How does an antibody hold on to a surface that mixes hydrophobic side chains, exposed backbone and a cluster of arginines? The first need covering, the second needs hydrogen bonds, and the third brings a concentrated positive charge. That was the problem posed by this site on an RNA-binding S4 domain-containing protein from Acetobacter.

The target sequence was: MNHNQSSTPKPSPCQPESFRASFALFSLIPIYAPQFCRTNGEARRLVRGGALEVNGKPAICENMPVSVGDTVVVCPRSKTRRFVFTVSDPSQDANRGI

The starting binder was an antibody Fv: VH: QVQLVQSGAEVKKPGSSVKVSCKVSGGTFRYNEFNWVRQAPGQGLEWMGRIIVLFGTTNYAQKFQGRVTITADESTSTAYMELSSLRSEDTAVYYCARVHLLVQSFIWGQGTMVTVSS VL: DIQMTQSPSSLSASVGDRVTITCQASQDIDNYLNWYQHKPGKAPNLLISDATTLQTGVPSRFSGSGSGTHFTFTISSLQPEDIATYYCQHYDDDRPWTFGQGTKLEIK

Every effect I describe rests on a computed assessment of a predicted interface, so neither structures nor outcomes were measured. I call binder residues heavy or light and number them sequentially along each chain. Residues without either label belong to the target.

In the starting model, heavy Y31, heavy L54 and heavy L102 gathered around target I31, and heavy F55 lay against P30, P34 and R38. Light D30 and light D94 formed salt bridges with R48 and R45, respectively. Each variant was built on the best design so far, the incumbent, and compared with it.

When heavy I52Q was introduced into the starting design, predicted binding improved. The isoleucine, in CDR-H2, had only grazed target R38 and T39, whereas glutamine hydrogen-bonded to the R38 backbone. An amide plausibly suited this polar edge better than a hydrocarbon. Elsewhere, light D92 gained a salt bridge with R44, and light D94 traded contacts at G41 and E42 for packing against T39. This variant became the incumbent.

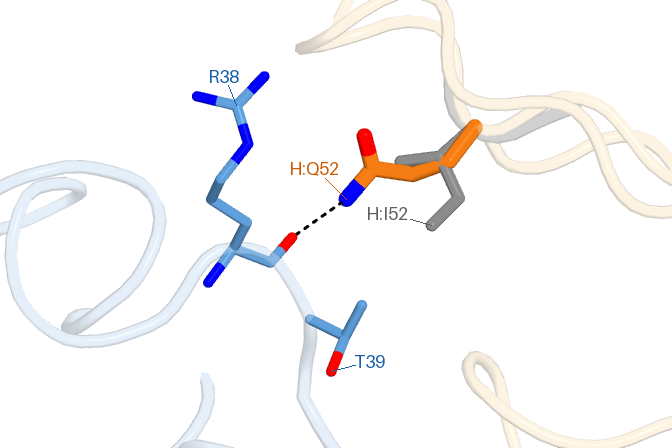
Heavy I52Q is shown with the old side chain in gray, the new one in orange, and target R38 and T39 in blue. Throughout, dashed lines are the polar contacts of just the one model drawn; a bond that most other predictions lack is treated as absent in the text.

The heavy L54K substitution severely compromised predicted affinity. This CDR-H2 leucine had only brushed target P30 and I31, yet with lysine the complex could not be modelled reliably. A charge beside those nonpolar residues may have been costly in this background. The incumbent stayed.

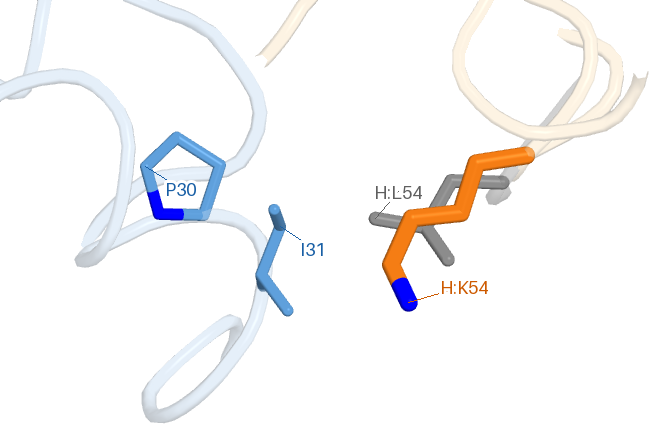
Heavy L54K is shown beside target P30 and I31.

For the heavy L101Q + light D50T variant, modelled binding improved. In CDR-H3, heavy L101 had rested against target I31 and N40, with a backbone hydrogen bond to N40. Glutamine kept the I31 contact while hydrogen-bonding to N40 and the S27 backbone, a good match for a spot that was partly greasy and partly polar. Light position 50, in CDR-L2, made no lasting contact before or after. The contacts pointed to the glutamine, but the two substitutions were not separated, and both went forward.

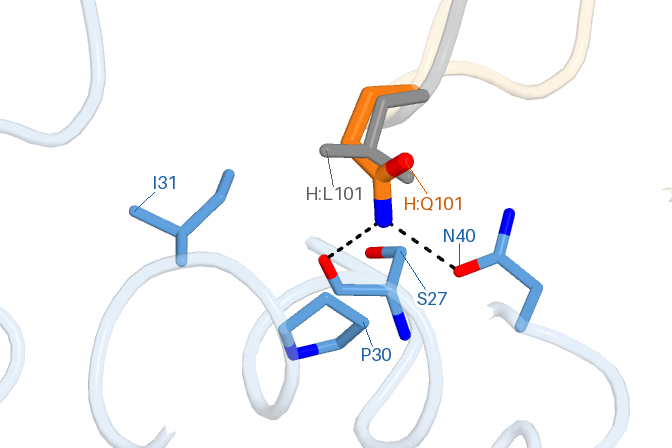
Heavy L101Q is shown among target S27, P30, I31 and N40.

When heavy T28Q + light D93G was introduced, predicted binding improved again. Heavy position 28, in CDR-H1, went from having no stable contact to resting on target S91. In CDR-L3, light D93 had touched T39 and N40 and hydrogen-bonded to the backbone of N40 and G41. Glycine instead made a main-chain hydrogen bond with the G41 backbone, perhaps helped by its small size. Light Y32 gained a hydrogen bond to R48, although light D92 lost its bridge to R44. Both substitutions were kept, with the credit unresolved.

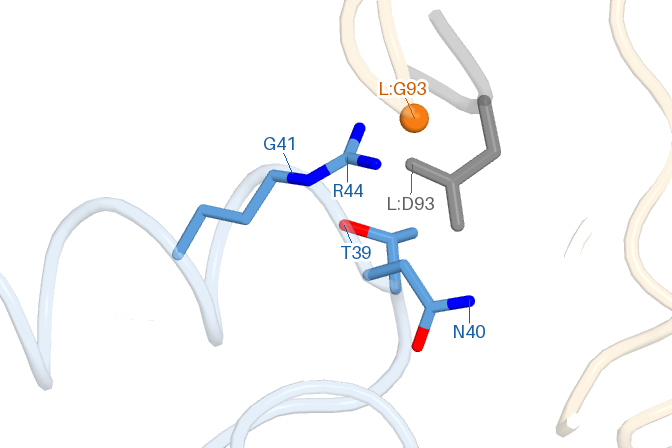
Light D93G is shown with target T39, N40, G41 and R44.

The heavy F55K + heavy S105V pair sharply reduced computed affinity and was dropped. Heavy F55, in CDR-H2, had covered target P30, P34 and R38, while heavy S105, in CDR-H3, had no regular partner. No dependable arrangement emerged for the variant. Aromatic rings sit well against proline and arginine, so I suspected the exchange of a ring for a positive charge, though I could not exclude the valine.

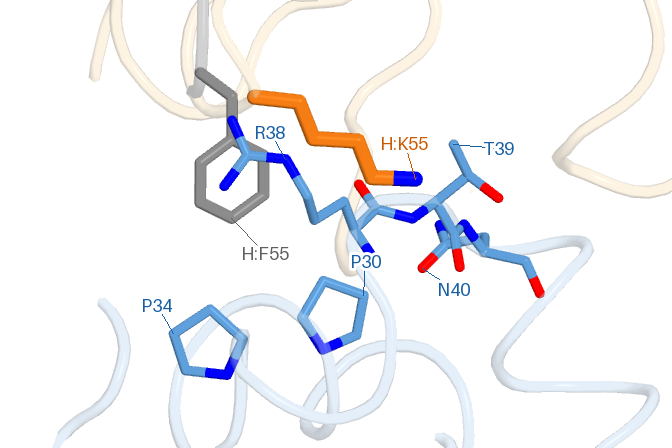
Heavy F55K is overlaid on the earlier design's pose, near target P30, P34 and R38.

For heavy L54K, now tried on the updated incumbent, predicted binding deteriorated, though less drastically than before. Leucine had been lying against target P30, and lysine instead hydrogen-bonded to the I31 backbone. Meanwhile heavy F55 lost P30 and heavy Q101 lost a hydrogen bond to N40. The new bond apparently did not repay those losses, and the incumbent stood.

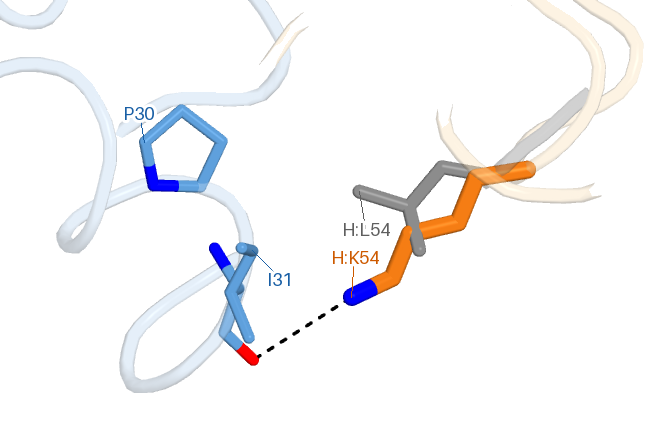
Heavy L54K is shown with target P30 and I31.

When heavy Y31A + heavy L54K was introduced, modelled binding improved, and the pair was carried forward. Heavy Y31, in CDR-H1, had leaned on target I31 and P90 and hydrogen-bonded to the P90 backbone. Alanine instead nestled against A94 and N95, bonding to N95 through its backbone. The lysine left the leucine's P30 contact behind, hydrogen-bonded to the backbone of target D93 and R96, and lay along I98. Heavy Q28 and heavy R30 also picked up N95.

Only the alanine distinguished this variant from the previous one. My reading was that removing the large ring let the target's C-terminal end settle against the heavy chain, where backbone carbonyls could satisfy the lysine. Alanine was never tried without the lysine, so the gain belonged to the combination.

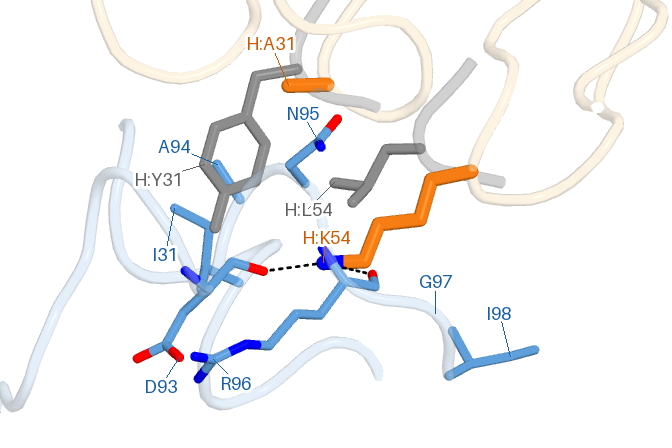
Heavy Y31A + heavy L54K is shown with target I31 and the stretch from D93 to I98.

The heavy K54E + heavy Q104L pair badly compromised predicted affinity, gave no trustworthy complex, and was discarded. Heavy K54 had been bonding to the backbone of target D93 and R96, and a charged glutamate cannot donate such hydrogen bonds. That was a plausible cause, but heavy Q104, which had rested on F26 from CDR-H3, changed too.

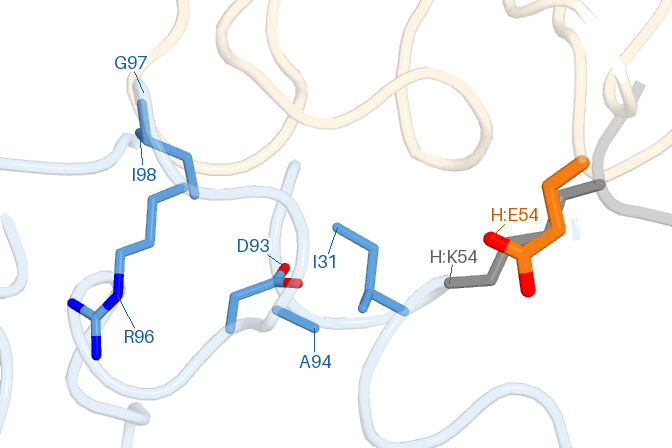
Heavy K54E is shown near target D93, R96 and I98.

For the heavy Q101T variant, computed binding deteriorated greatly. Threonine retained the backbone hydrogen bond to target N40, but lost glutamine's side-chain bonds to S27 and N40 and its contact with I31. Neighbouring heavy L102 lost I31 as well. Threonine is polar too, but it was probably too short to span these partners, and glutamine stayed.

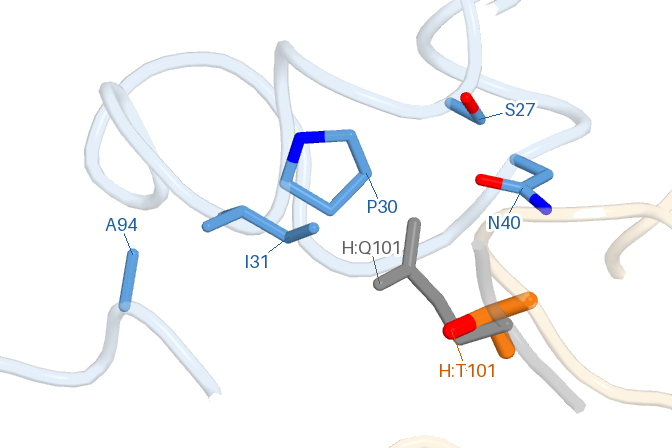
Heavy Q101T is shown among target S27, I31 and N40.

When heavy F29G + light D92E was introduced, predicted binding was greatly weakened, and the binder could not be placed with confidence. Heavy F29, in CDR-H1, had bonded to target N95 through its backbone. Light D92, in CDR-L3, had a backbone bond to R44 and a salt bridge with R45. Glycine may have loosened its loop, or the longer acid may have fitted poorly. Neither was kept.

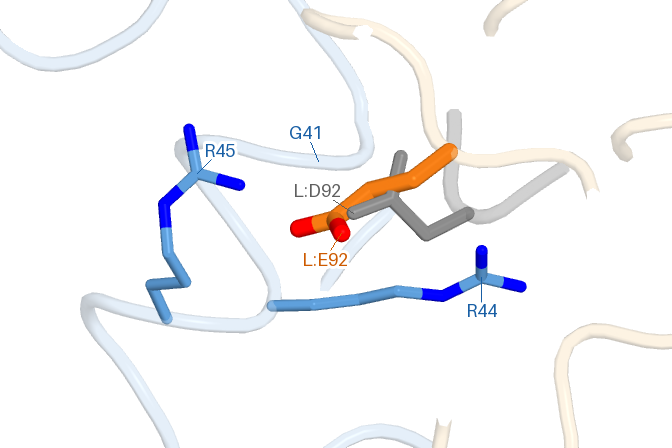
Light D92E is superimposed on the earlier design's pose, beside target G41, R44 and R45.

The heavy F29V + light D30E pair lowered expected affinity and was also set aside. In CDR-L1, glutamate preserved the aspartate's salt bridge with target R48. The visible losses were in CDR-H1, where valine only skimmed N95 and no longer made the backbone bond, and neighbouring residues lost contacts with S91, R96 and N95. This suggested, without isolating it, that the phenylalanine supported the shape of the loop.

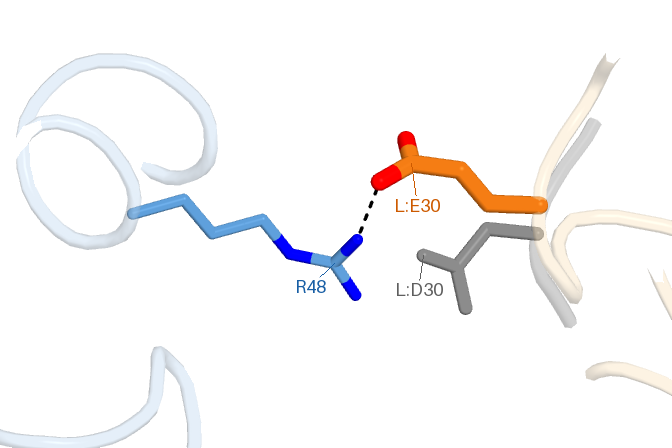
Light D30E is shown with target R48.

For the heavy F55G + heavy H100V variant, modelled binding fell steeply, leaving no reliable structure and the incumbent in place. Heavy F55 had by now been touching target P34, R38 and I98, whereas heavy H100, in CDR-H3, scarcely reached A94. Loss of the ring was again the likelier explanation, but again it came with a second substitution.

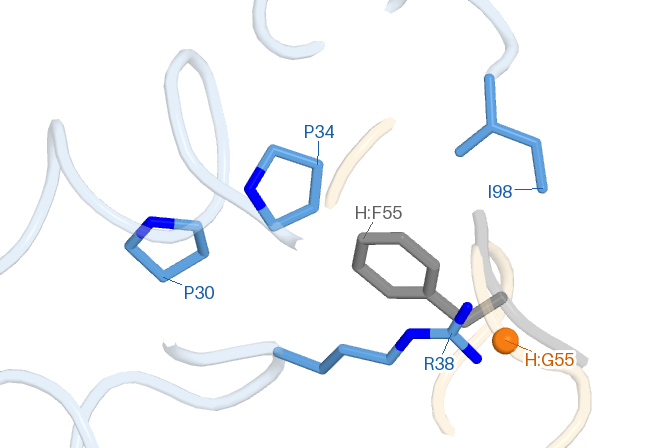
Heavy F55G is laid onto the earlier design's pose, with target P30, P34, R38 and I98.

When light G93Y + light D94S was introduced, predicted binding was much weaker, and the pair was rejected. Light G93 had met target G41 backbone to backbone. Light D94 had lain against T39 and G41 and paired with R45, despite the nearby negative charge of E42. The variant had no convincing placement, and either added bulk or lost charge could have been responsible.

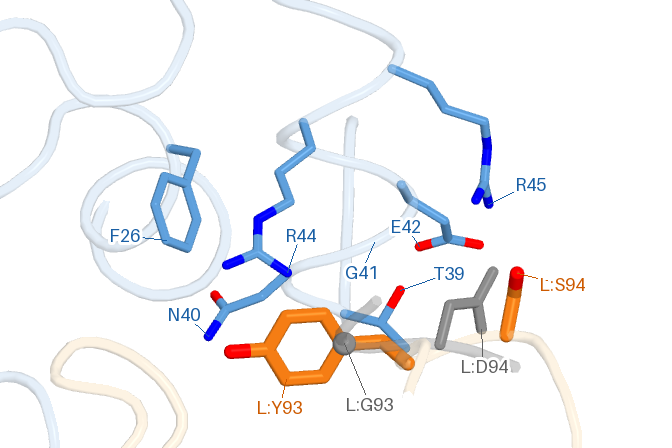
Light G93Y + light D94S is overlaid on the earlier design's pose, near target T39, G41, E42 and R45.

The light D94G substitution on its own severely compromised computed affinity, and the model settled on no clear complex. Here the loss could be assigned to one position. Removing the aspartate presumably cost both the R45 salt bridge and the fit against T39 and G41, and consecutive glycines may have slackened the loop. The aspartate stayed.

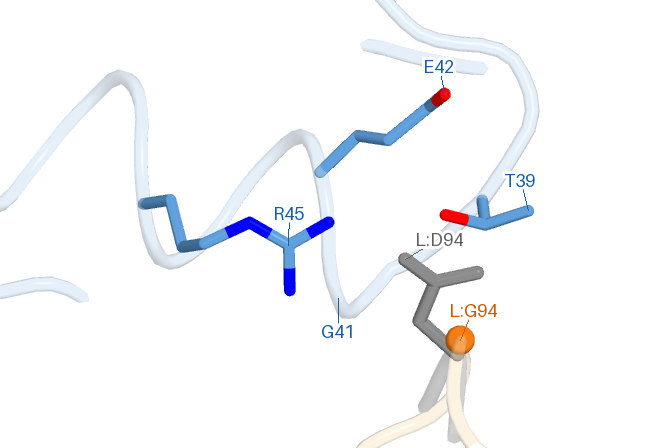
Light D94G is placed on the earlier design's pose, beside target T39, G41, E42 and R45.

For the light G93I + light D94F variant, predicted binding deteriorated sharply, again without a credible pose, and the incumbent held. Large hydrophobic groups had replaced the glycine next to target G41 and the acid paired with R45. They apparently could not stand in for that close, polar fit, although losing the aspartate might alone have been enough.

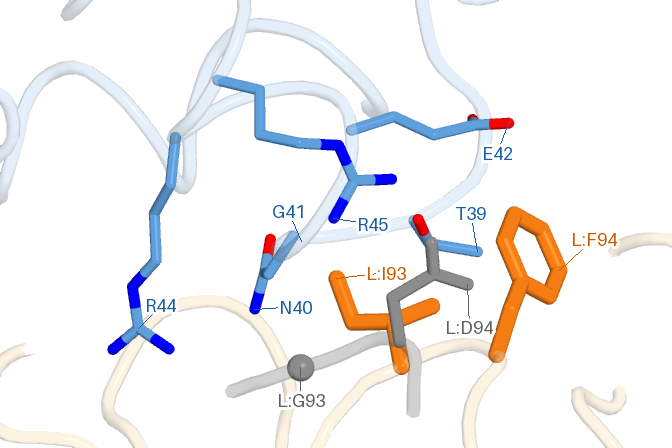
Light G93I + light D94F is superimposed on the earlier design's pose, with target T39, G41, E42 and R45.

When light D30E + light G93R was introduced, modelled binding was greatly weakened, no secure placement was found, and the variant was dropped. Light E30 had reached target R48 in an earlier variant, just as the aspartate did, so my suspicion fell on the arginine. It would have put bulk at the G41 backbone contact and positive charge near R44. Still, that earlier variant had also lost ground, so the glutamate was not cleared.

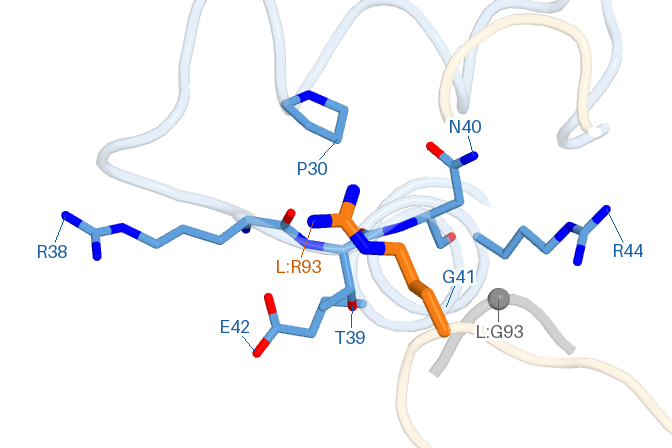
Light G93R is laid onto the earlier design's pose, near target R38, N40, G41 and R44.

The best design overall therefore carried heavy T28Q + Y31A + I52Q + L54K + L101Q and light D50T + D93G. It was predicted to bind far better than the start, with a confidently modelled interface.

Its sequence was: VH: QVQLVQSGAEVKKPGSSVKVSCKVSGGQFRANEFNWVRQAPGQGLEWMGRIQVKFGTTNYAQKFQGRVTITADESTSTAYMELSSLRSEDTAVYYCARVHQLVQSFIWGQGTMVTVSS VL: DIQMTQSPSSLSASVGDRVTITCQASQDIDNYLNWYQHKPGKAPNLLISTATTLQTGVPSRFSGSGSGTHFTFTISSLQPEDIATYYCQHYDGDRPWTFGQGTKLEIK

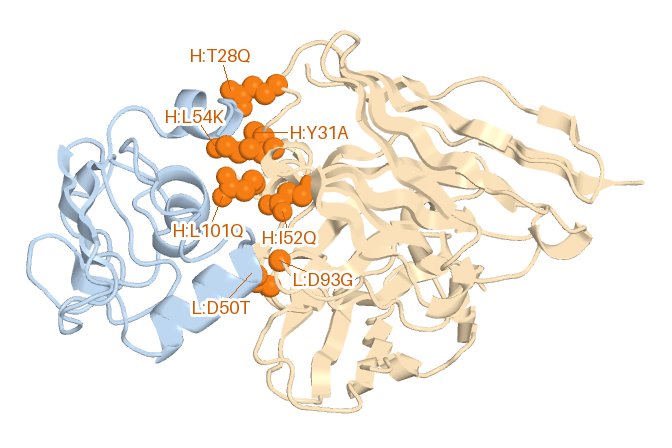
The whole final complex is shown with the target in pale blue, the binder in pale orange, and side chains that differ from the start as orange spheres.

So what did this target want? On the heavy chain, the predictions favored long hydrogen-bond donors that reached target backbone: heavy Q52 for R38, and heavy Q101 for S27 along with its bond to N40. They favored heavy K54 when paired with a small heavy A31, so that both, together with heavy Q28 and heavy R30, engaged the target's C-terminal end. Nonpolar cover came from heavy F55 over P34, R38 and I98, and from heavy L102 over F23, I31 and P90. On the light chain, they favored aspartates at 30, 92 and 94 facing target R48 and R45, light Y32 against R44, R48 and E62, and glycine at light 93 beside G41.

The clearest things to avoid were shortening heavy Q101, removing the light D94 side chain, and placing lysine at heavy 54 while heavy Y31 remained. Less directly, from paired substitutions, the predictions argued against an acid at heavy 54, bulk at light 93, longer acids at light 30 or 92, and giving up the phenylalanine at heavy 29 or 55.